Redesigning a nanobody against a FeoA-like protein

The surface covered by this nanobody was the exposed edge of a beta strand and the face of a neighboring helix, with a patch of leucines and a tyrosine between them. It belonged to a ferrous iron transporter FeoA-like domain-containing protein from Pseudomonadota. Every structure here was predicted, and every change in binding was computed from those structures rather than measured.

Target sequence: MNAPASPAHERIRLTGTPVGRQARIADFGDGIDPLQREQLHAYGLSAPHQVTVLQQQPMTVVLCDHVELALEHEVARNIWVEAD

Starting nanobody: DVQLVESGGGLVQPGGSLRLSCAASGFTFSSYEMGWFRQAPGKEREFIGTINGNGAIMWYAVSEKGRFTISRDNSKNTLYLQMNSLRPEDTAVYYCARARGWGPDIDVDYWGQGTLVTVSS

Here is the predicted structure of the unmutated complex.
């Protein structure tokens, strides 16, 4: 009876989000260990929060609330987002 | 004894670059979030940014947008600050710091002695 998840919220990797766009954090992949997950959560990088991608090279940089977070590729590629 | 020893400061011309180092000893370096701060004459100590234990996550104060990069080499127990496009207002004593934990309200439990950076023509 429940409606399916919205088609407009397809999940992609954070590293696939264009610079200048916003993305909603959906989930973390297996490549992010529990300590790293806690560290990311401490700065507000958790579902369902929204971030703005500031940079993808050489590292992914996002604006999350009032902080800029720079993430190495293996961390950033294992963060799943929905385009909003 | 926990020790943090900064080096690499000096006189640099506007527009120049400088790399600061912080040699750490007396603790398990890779287990700690580390940070950089600075203090200009007559001003309060200012947060620059932090880096987590394995170096994969960095947090920066928005005001330094892209000019400063924090890194670490855990095999050498050394923290780095790369500073580019330096301006006279970057003149300050730069401090290496060890954080007690992780989070937006950094809680520093150890400070280095500082290294002076002077940006002047």
């Amino acid at each position: 009876m429940n409606a399916p998840a919205s088609p407009a919220h397809e999940r992609i990797r954070l590293t696939g989000t264009p610079v200048g766009r916003q993305a909603r954090i959906a989930d973390f992949g297996d490549g992010i260990d529990p300590l790293q997950r806690e560290q990311l959560h401490a700065y507000g990088l958790s579902a369902p929060h929204q971030v703005t991608v500031l940079q993808q090279q050489p590292m992914t940089v996002v604006l999350c609330d009032h902080v800029e977070l720079a993430l190495e590729h293996e961390v950033a590629r294992n963060i799943w987002v929905e385009a909003d | 004894d926990v020790q943090l020893v900064e080096s690499g400061g000096g006189l640099v011309q506007p527009g120049g670059s400088l790399r600061l180092s912080c040699a750490a000893s007396g603790f398990t370096f890779s287990s700690y979030e580390m940070g950089w701060f600075r203090q200009a004459p007559g001003k309060e100590r200012e947060f620059i940014g932090t880096i987590n234990g394995n170096g994969a996550i960095m947090w920066y104060a928005v005001s330094e947008k892209g000019r400063f990069t924090i890194s670490r080499d855990n095999s050498k127990n050394t923290l780095y600050l790369q500073m580019n496009s330096l301006r006279p207002e970057d003149t300050a004593v730069y401090y290496c710091a060890r954080a007690r934990g992780w989070g937006p309200d950094i809680d520093v439990d150890y400070w280095g002695q500082g290294t002076l950076v002077t940006v002047s023509s």

The binder's CDR2 and the adjoining framework lay along the strand, with Ala56, Met58 and Tyr60 making backbone-to-backbone hydrogen bonds to target Glu72, Ala70 and Glu68, respectively. Between them, Ile57 and Trp59 pointed into the hydrophobic patch, while Asn52 and CDR3 met the helix at target Gln39 and Tyr43. Each design was made from, and compared with, the best one so far, called the working design.

Design 1 combined Gly55His in CDR2 with Pro104Tyr in CDR3 and was predicted to bind far worse. Gly55 had only grazed target Glu72, while Pro104 had rested on target Tyr43. The variant could not be placed reliably, so there were no new contacts to read. Glycine and proline both have unusual backbone preferences, and losing either may have distorted a loop. Neither replacement was kept.

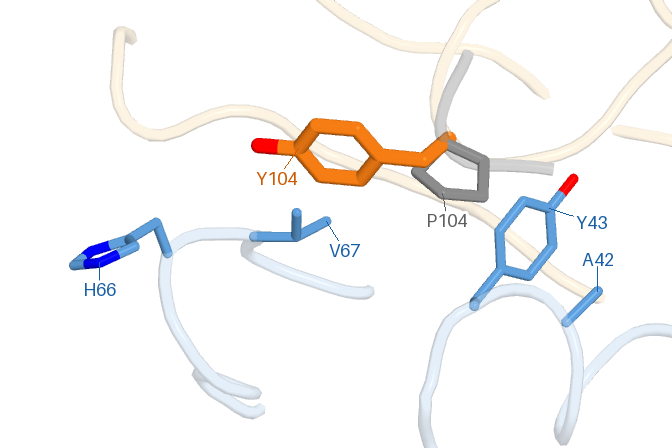
Pro104Tyr, with the old side chain in gray, the new one in orange, and target Ala42, Tyr43, His66 and Val67 in blue. The close-ups each come from a single predicted structure, whose polar contacts are dashed; some don't hold up in repeat predictions, and the text doesn't count them.

Design 2, Trp102Gly in CDR3, left predicted binding about the same. The tryptophan had lain against target Gln39, whereas glycine just brushed target Ala42 and Tyr43. The large ring apparently contributed little overall in this setting. The starting sequence remained the working design.

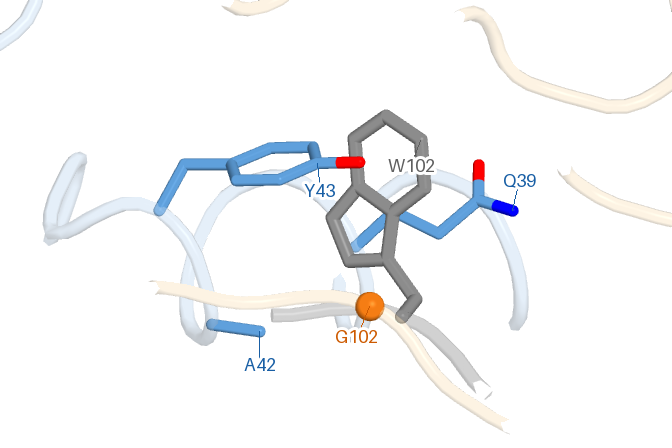
Trp102Gly beside target Gln39, Ala42 and Tyr43.

Design 3 made the CDR2 replacement Trp59Met, which was predicted to boost binding. Methionine touched the same target residues as tryptophan, namely Tyr43, Val67 and Leu69, and binder Ile57 now reached Tyr43 too. A slimmer, flexible hydrophobic chain probably fitted the patch better and let its neighbor settle in. This became the working design.

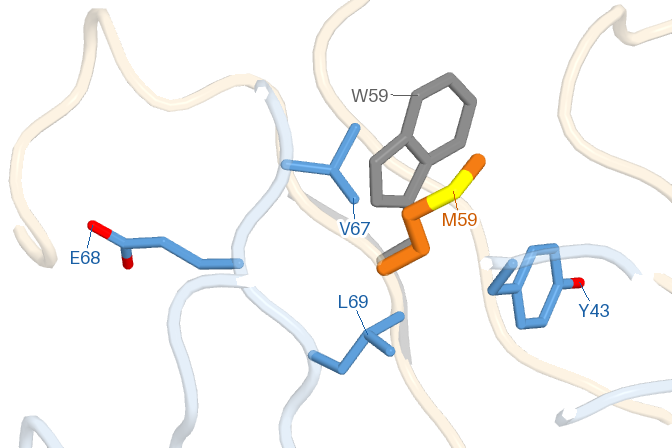
Trp59Met with target Tyr43, Val67, Glu68 and Leu69.

Design 4 paired Thr50Lys with Ile57Tyr, both in CDR2, and the modelled interaction got weaker. Lysine, like threonine, hardly reached target Tyr43. Tyr57 retained isoleucine's contacts with target Leu40, Tyr43 and Leu71, adding packing and a hydrogen bond to target Gln39. However, binder Asn52 lost its own bond to Gln39, and binder Ala56 and Met59 lost their packing against target Glu72 and Leu69, respectively. The larger ring may have displaced its neighbors, although the lysine could also have been responsible. Both were dropped.

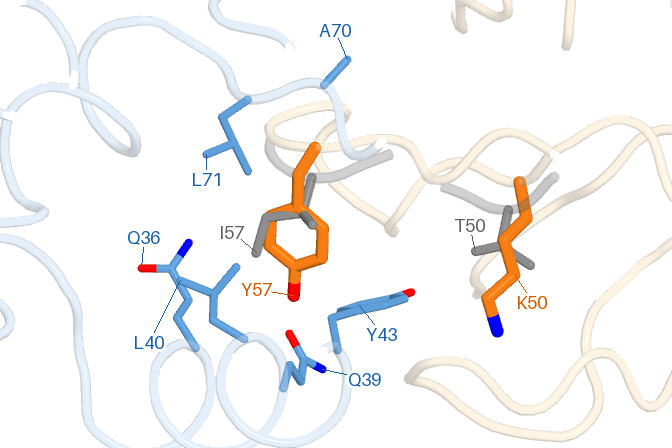
Ile57Tyr and Thr50Lys near target Gln39, Leu40, Tyr43 and Leu71.

In design 5, binder Met59Asp gave a large predicted loss. Aspartate still touched target Tyr43 and hydrogen-bonded to it, but gave up target Val67 and Leu69. Tyr43 also lost a hydrogen bond from binder Glu33 and its contact with binder Ile57. New CDR3 contacts with target Gln39 and Tyr43 did not compensate, probably because a charge is costly to bury against a hydrophobic patch. Methionine stayed.

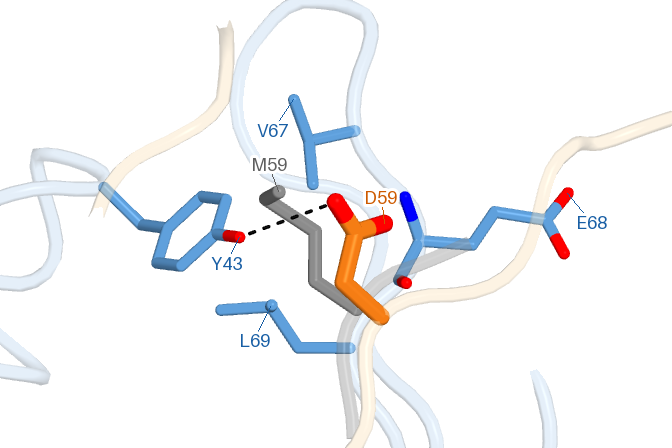
Binder Met59Asp with target Tyr43, Val67, Glu68 and Leu69.

Design 6, Asn54Ile in CDR2, was computed to be roughly neutral. Both side chains merely skimmed target Gln36, so the added hydrophobic surface seemed to have little to lie against. It was not carried forward.

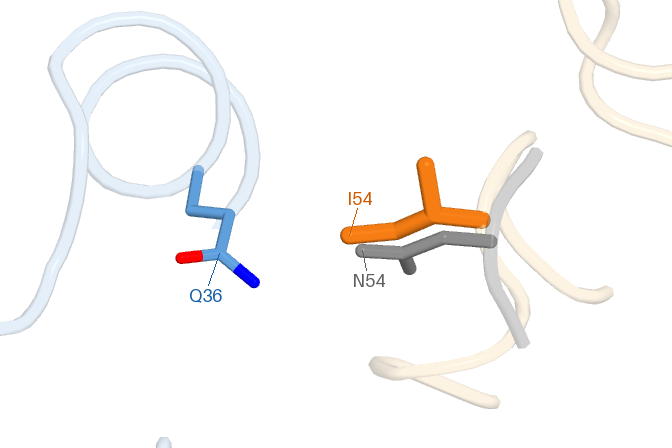
Asn54Ile next to target Gln36.

Design 7 brought together Asn54Gln and Met58His in CDR2, with little change in predicted binding. The faint contact at position 54 shifted from target Gln36 to Leu35 and Gln39. Histidine, like methionine, lay against target Met59 and Ala70 and kept the backbone bond to Ala70, which requires no particular side chain. The working design was unchanged.

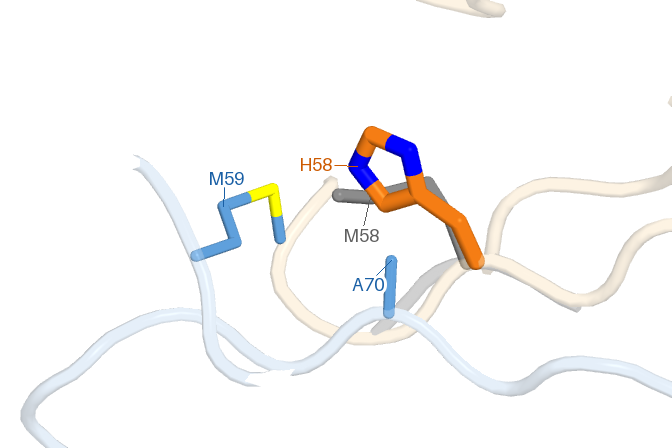
Met58His beside the target's Met59 and Ala70.

Design 8, Ala56Gly in CDR2, was computed to be unfavorable. The backbone bond to target Glu72 survived, but the packing against that residue disappeared with the methyl group. Binder Ile57 picked up target Val75, which was apparently too little to offset the lost contact and perhaps a looser backbone. Alanine was retained.

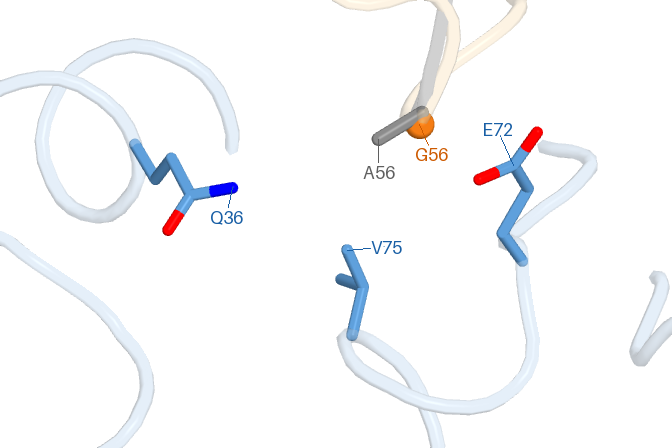
Ala56Gly with target Gln36, Glu72 and Val75.

With Asn52Phe in CDR2, design 9 was predicted to bind worse. Asparagine had hydrogen-bonded to target Gln39; phenylalanine leaned on Gln39 and Tyr43 but could not make that bond. Binder Ile57 also exchanged target Tyr43 for Val75. A small polar group appeared to suit this spot better than a ring, and Asn52 stayed.

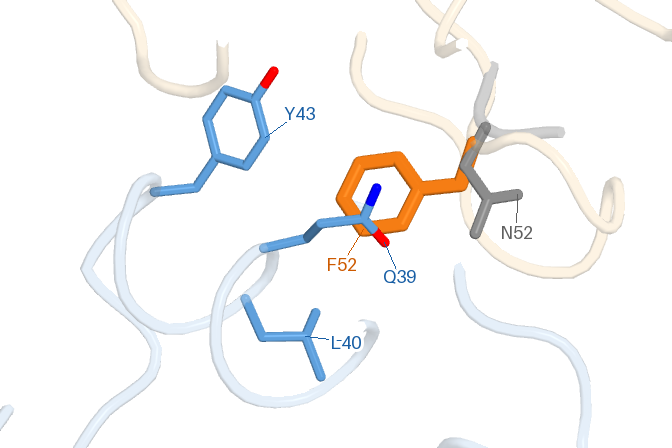
Asn52Phe near target Gln39, Leu40 and Tyr43.

Design 10 introduced Ala56Pro, which was predicted to diminish binding sharply. Alanine had both touched target Glu72 and bonded to its backbone, while the proline variant yielded no trustworthy binding geometry. Proline lacks an amide hydrogen and restricts the backbone, so it plausibly disrupted the pairing with the target. It was discarded.

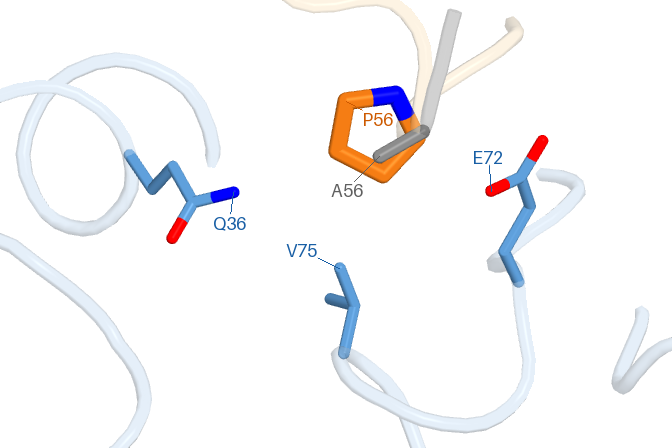
Ala56Pro with target Gln36, Glu72 and Val75.

Design 11 joined Glu33Gln in CDR1 to Met59Trp in CDR2, for a predicted loss. Glu33 had hydrogen-bonded to target Tyr43, whereas glutamine found no consistent partner. Tryptophan touched target Tyr43 and Leu69 but missed Val67. Design 3 suggested that restoring tryptophan explained at least part of the loss, leaving the cost of Glu33Gln uncertain. Neither was adopted.

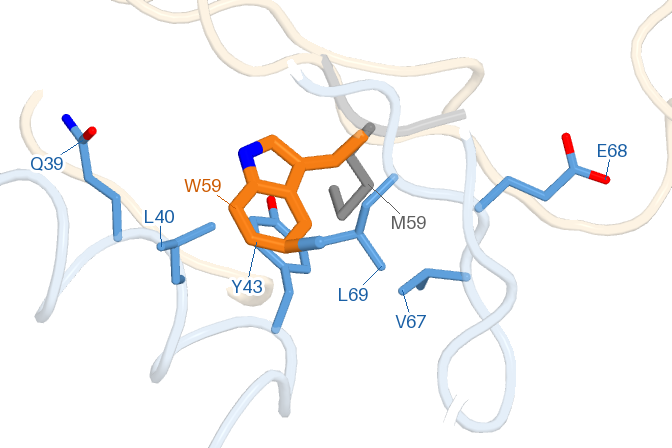
Binder Met59Trp among target Leu40, Tyr43, Val67 and Leu69.

In design 12, Pro104Asp in CDR3 made no appreciable difference to the modelled interaction. In the working design, proline only grazed target Ala42 and Tyr43. Aspartate made no lasting contact, while binder Ile57 gained one with target Gln36. The charge was probably tolerated because it could stay in water. Proline was kept.

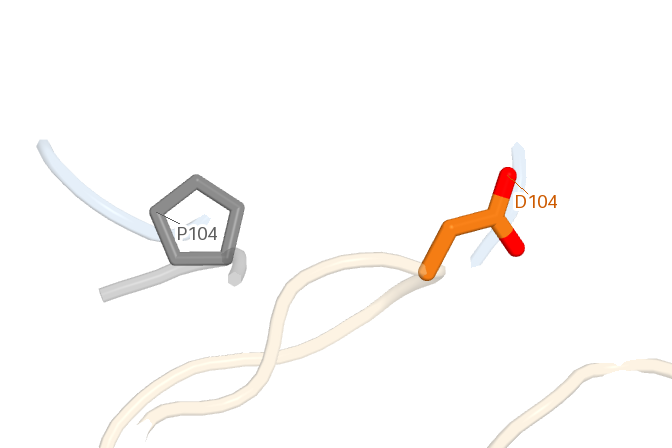
Pro104Asp, with the old binder laid onto the new pose and no target residue close enough to be drawn.

Design 13 combined Ala56Leu in CDR2 with Trp102Tyr in CDR3 and was predicted to bind better. Leucine preserved the backbone bond and packing at target Glu72 and extended to target Glu74 and Val75. Trp102 had by then spread over target Leu35, Glu38, Gln39 and Ala42; tyrosine concentrated on Gln39 and hydrogen-bonded to it. The longer aliphatic reach, the new polar bond or both could have helped. The pair entered the working design.

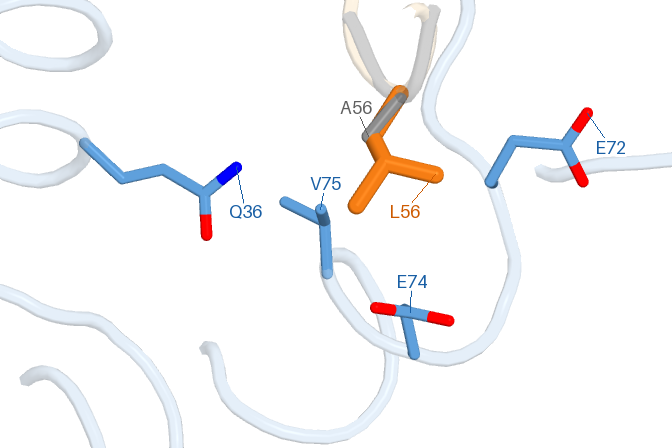
Ala56Leu with target Gln36, Glu72, Glu74 and Val75.

Design 14 carried Ile57Leu in CDR2 and Gly103Leu in CDR3, and the modelled interaction got much weaker. Leu57 still met target Leu40, Tyr43 and Leu71, trading Gln36 for Gln39. Position 103 went from brushing target Ala42 and Tyr43 to brushing Ala42 alone. These modest shifts did not explain so large a drop. Altered branching at 57 or lost backbone freedom at 103 might have mattered, and both replacements were rejected.

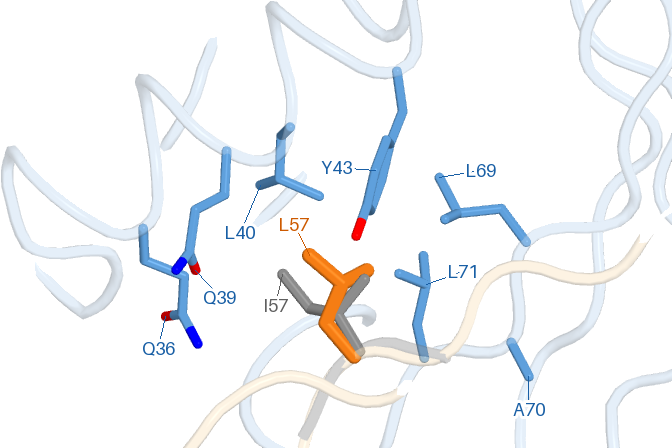
Ile57Leu among target Gln36, Gln39, Leu40, Tyr43 and Leu71.

Design 15, Thr50His in CDR2, was computed to be unfavorable. Histidine pressed against target Tyr43, which threonine had scarcely reached, so the contacts alone did not account for the result. The ring may have crowded the area or buried polar atoms without partners. Threonine remained.

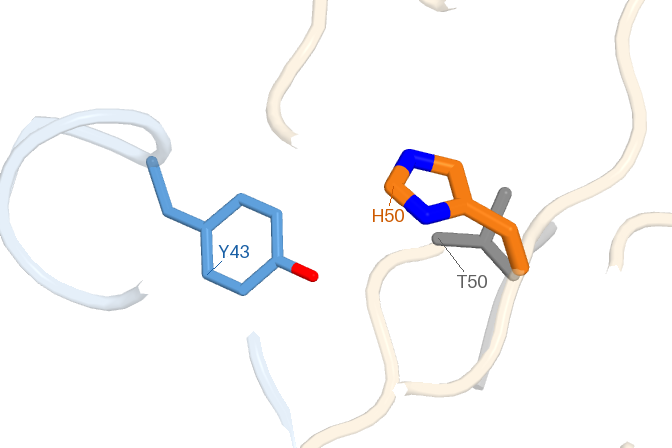
Thr50His beside target Tyr43.

In design 16, Tyr102Gly was predicted to diminish binding. The hydrogen bond and packing with target Gln39 vanished, leaving a glancing contact with target Ala42. Since glycine had replaced tryptophan without evident cost in design 2, tyrosine's polar bond may have been the useful feature, though the two backgrounds differed. Tyrosine stayed.

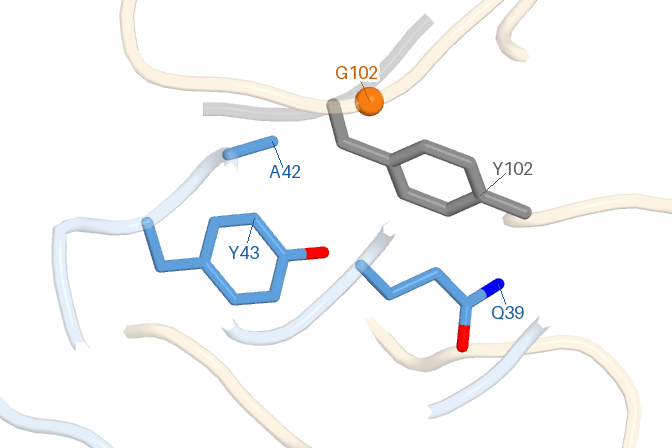
Tyr102Gly near target Gln39, Ala42 and Tyr43.

With Leu56Val, design 17 was predicted to bind about as well as the working design. Valine held the backbone bond to target Glu72 and the packing against Glu72 and Val75, but fell short of Glu74. That contact therefore seemed dispensable. Leucine was retained.

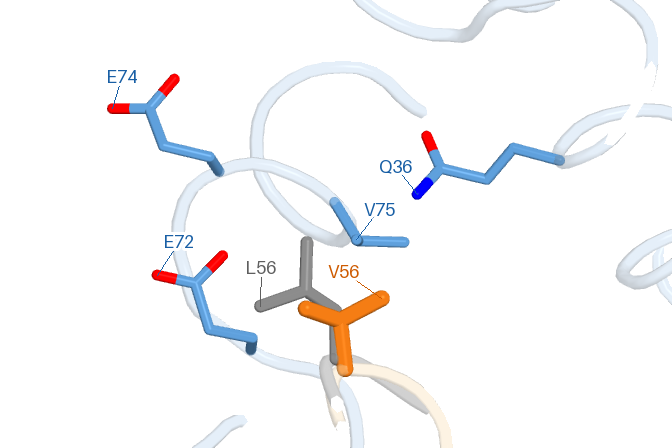
Leu56Val with target Gln36, Glu72, Glu74 and Val75.

Design 18, Asn54Arg, produced neither a clear predicted gain nor a loss. Where asparagine had only skimmed target Gln36, arginine lay against it, hydrogen-bonded to it and formed a salt bridge with target Asp33. At the rim of the interface, the cost of ordering and partly dehydrating a long charged chain may have cancelled those additions. It was not taken up.

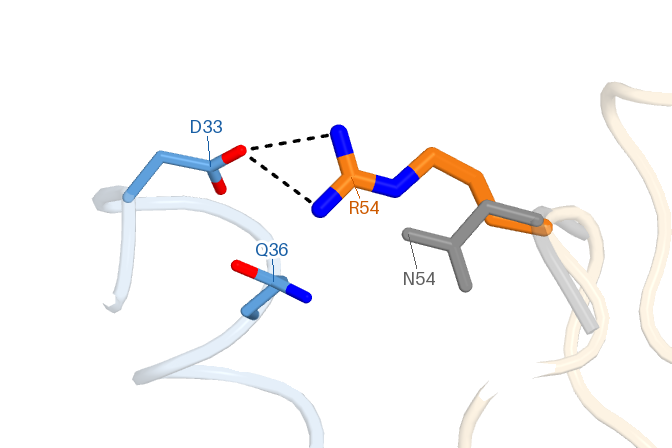
Asn54Arg with target Asp33 and Gln36.

The best overall was design 13, which carried Ala56Leu, Trp59Met and Trp102Tyr. It was predicted to bind far better than the starting nanobody, with moderate confidence in the modelled interface.

Final nanobody: DVQLVESGGGLVQPGGSLRLSCAASGFTFSSYEMGWFRQAPGKEREFIGTINGNGLIMMYAVSEKGRFTISRDNSKNTLYLQMNSLRPEDTAVYYCARARGYGPDIDVDYWGQGTLVTVSS

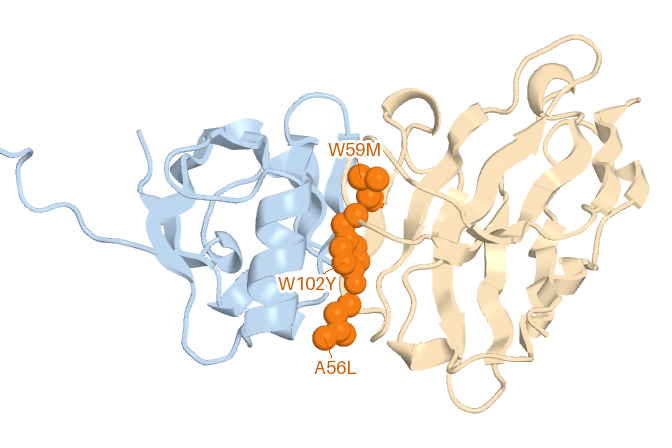
The whole final complex, with the target in pale blue, the binder in pale orange and the side chains that differ from the start as orange spheres.

For this target, the predictions favored a binder that paired its backbone at positions 56, 58 and 60 with target Glu72, Ala70 and Glu68 and lined that stretch with medium-sized hydrophobic side chains. That meant leucine or valine at 56 to reach target Val75, isoleucine at 57 against target Leu40, Tyr43 and Leu71, and methionine at 59 over target Tyr43, Val67 and Leu69. The evidence was cleanest at 59, since 57 was only ever changed alongside another position. Binder Val62 extended the interface to target His66 and Val67 but was never varied.

Around that core, the predictions favored hydrogen-bonding partners for the helix: binder Asn52 and Tyr102 for target Gln39 and, less certainly, binder Glu33 for target Tyr43. They argued against aspartate or tryptophan at binder position 59, glycine or proline at 56, phenylalanine at 52 and histidine at 50. The paired replacements also suggested caution with the loop glycines at 55 and 103. Position 54 accepted varied chemistry, but even a salt bridge there brought no clear predicted gain.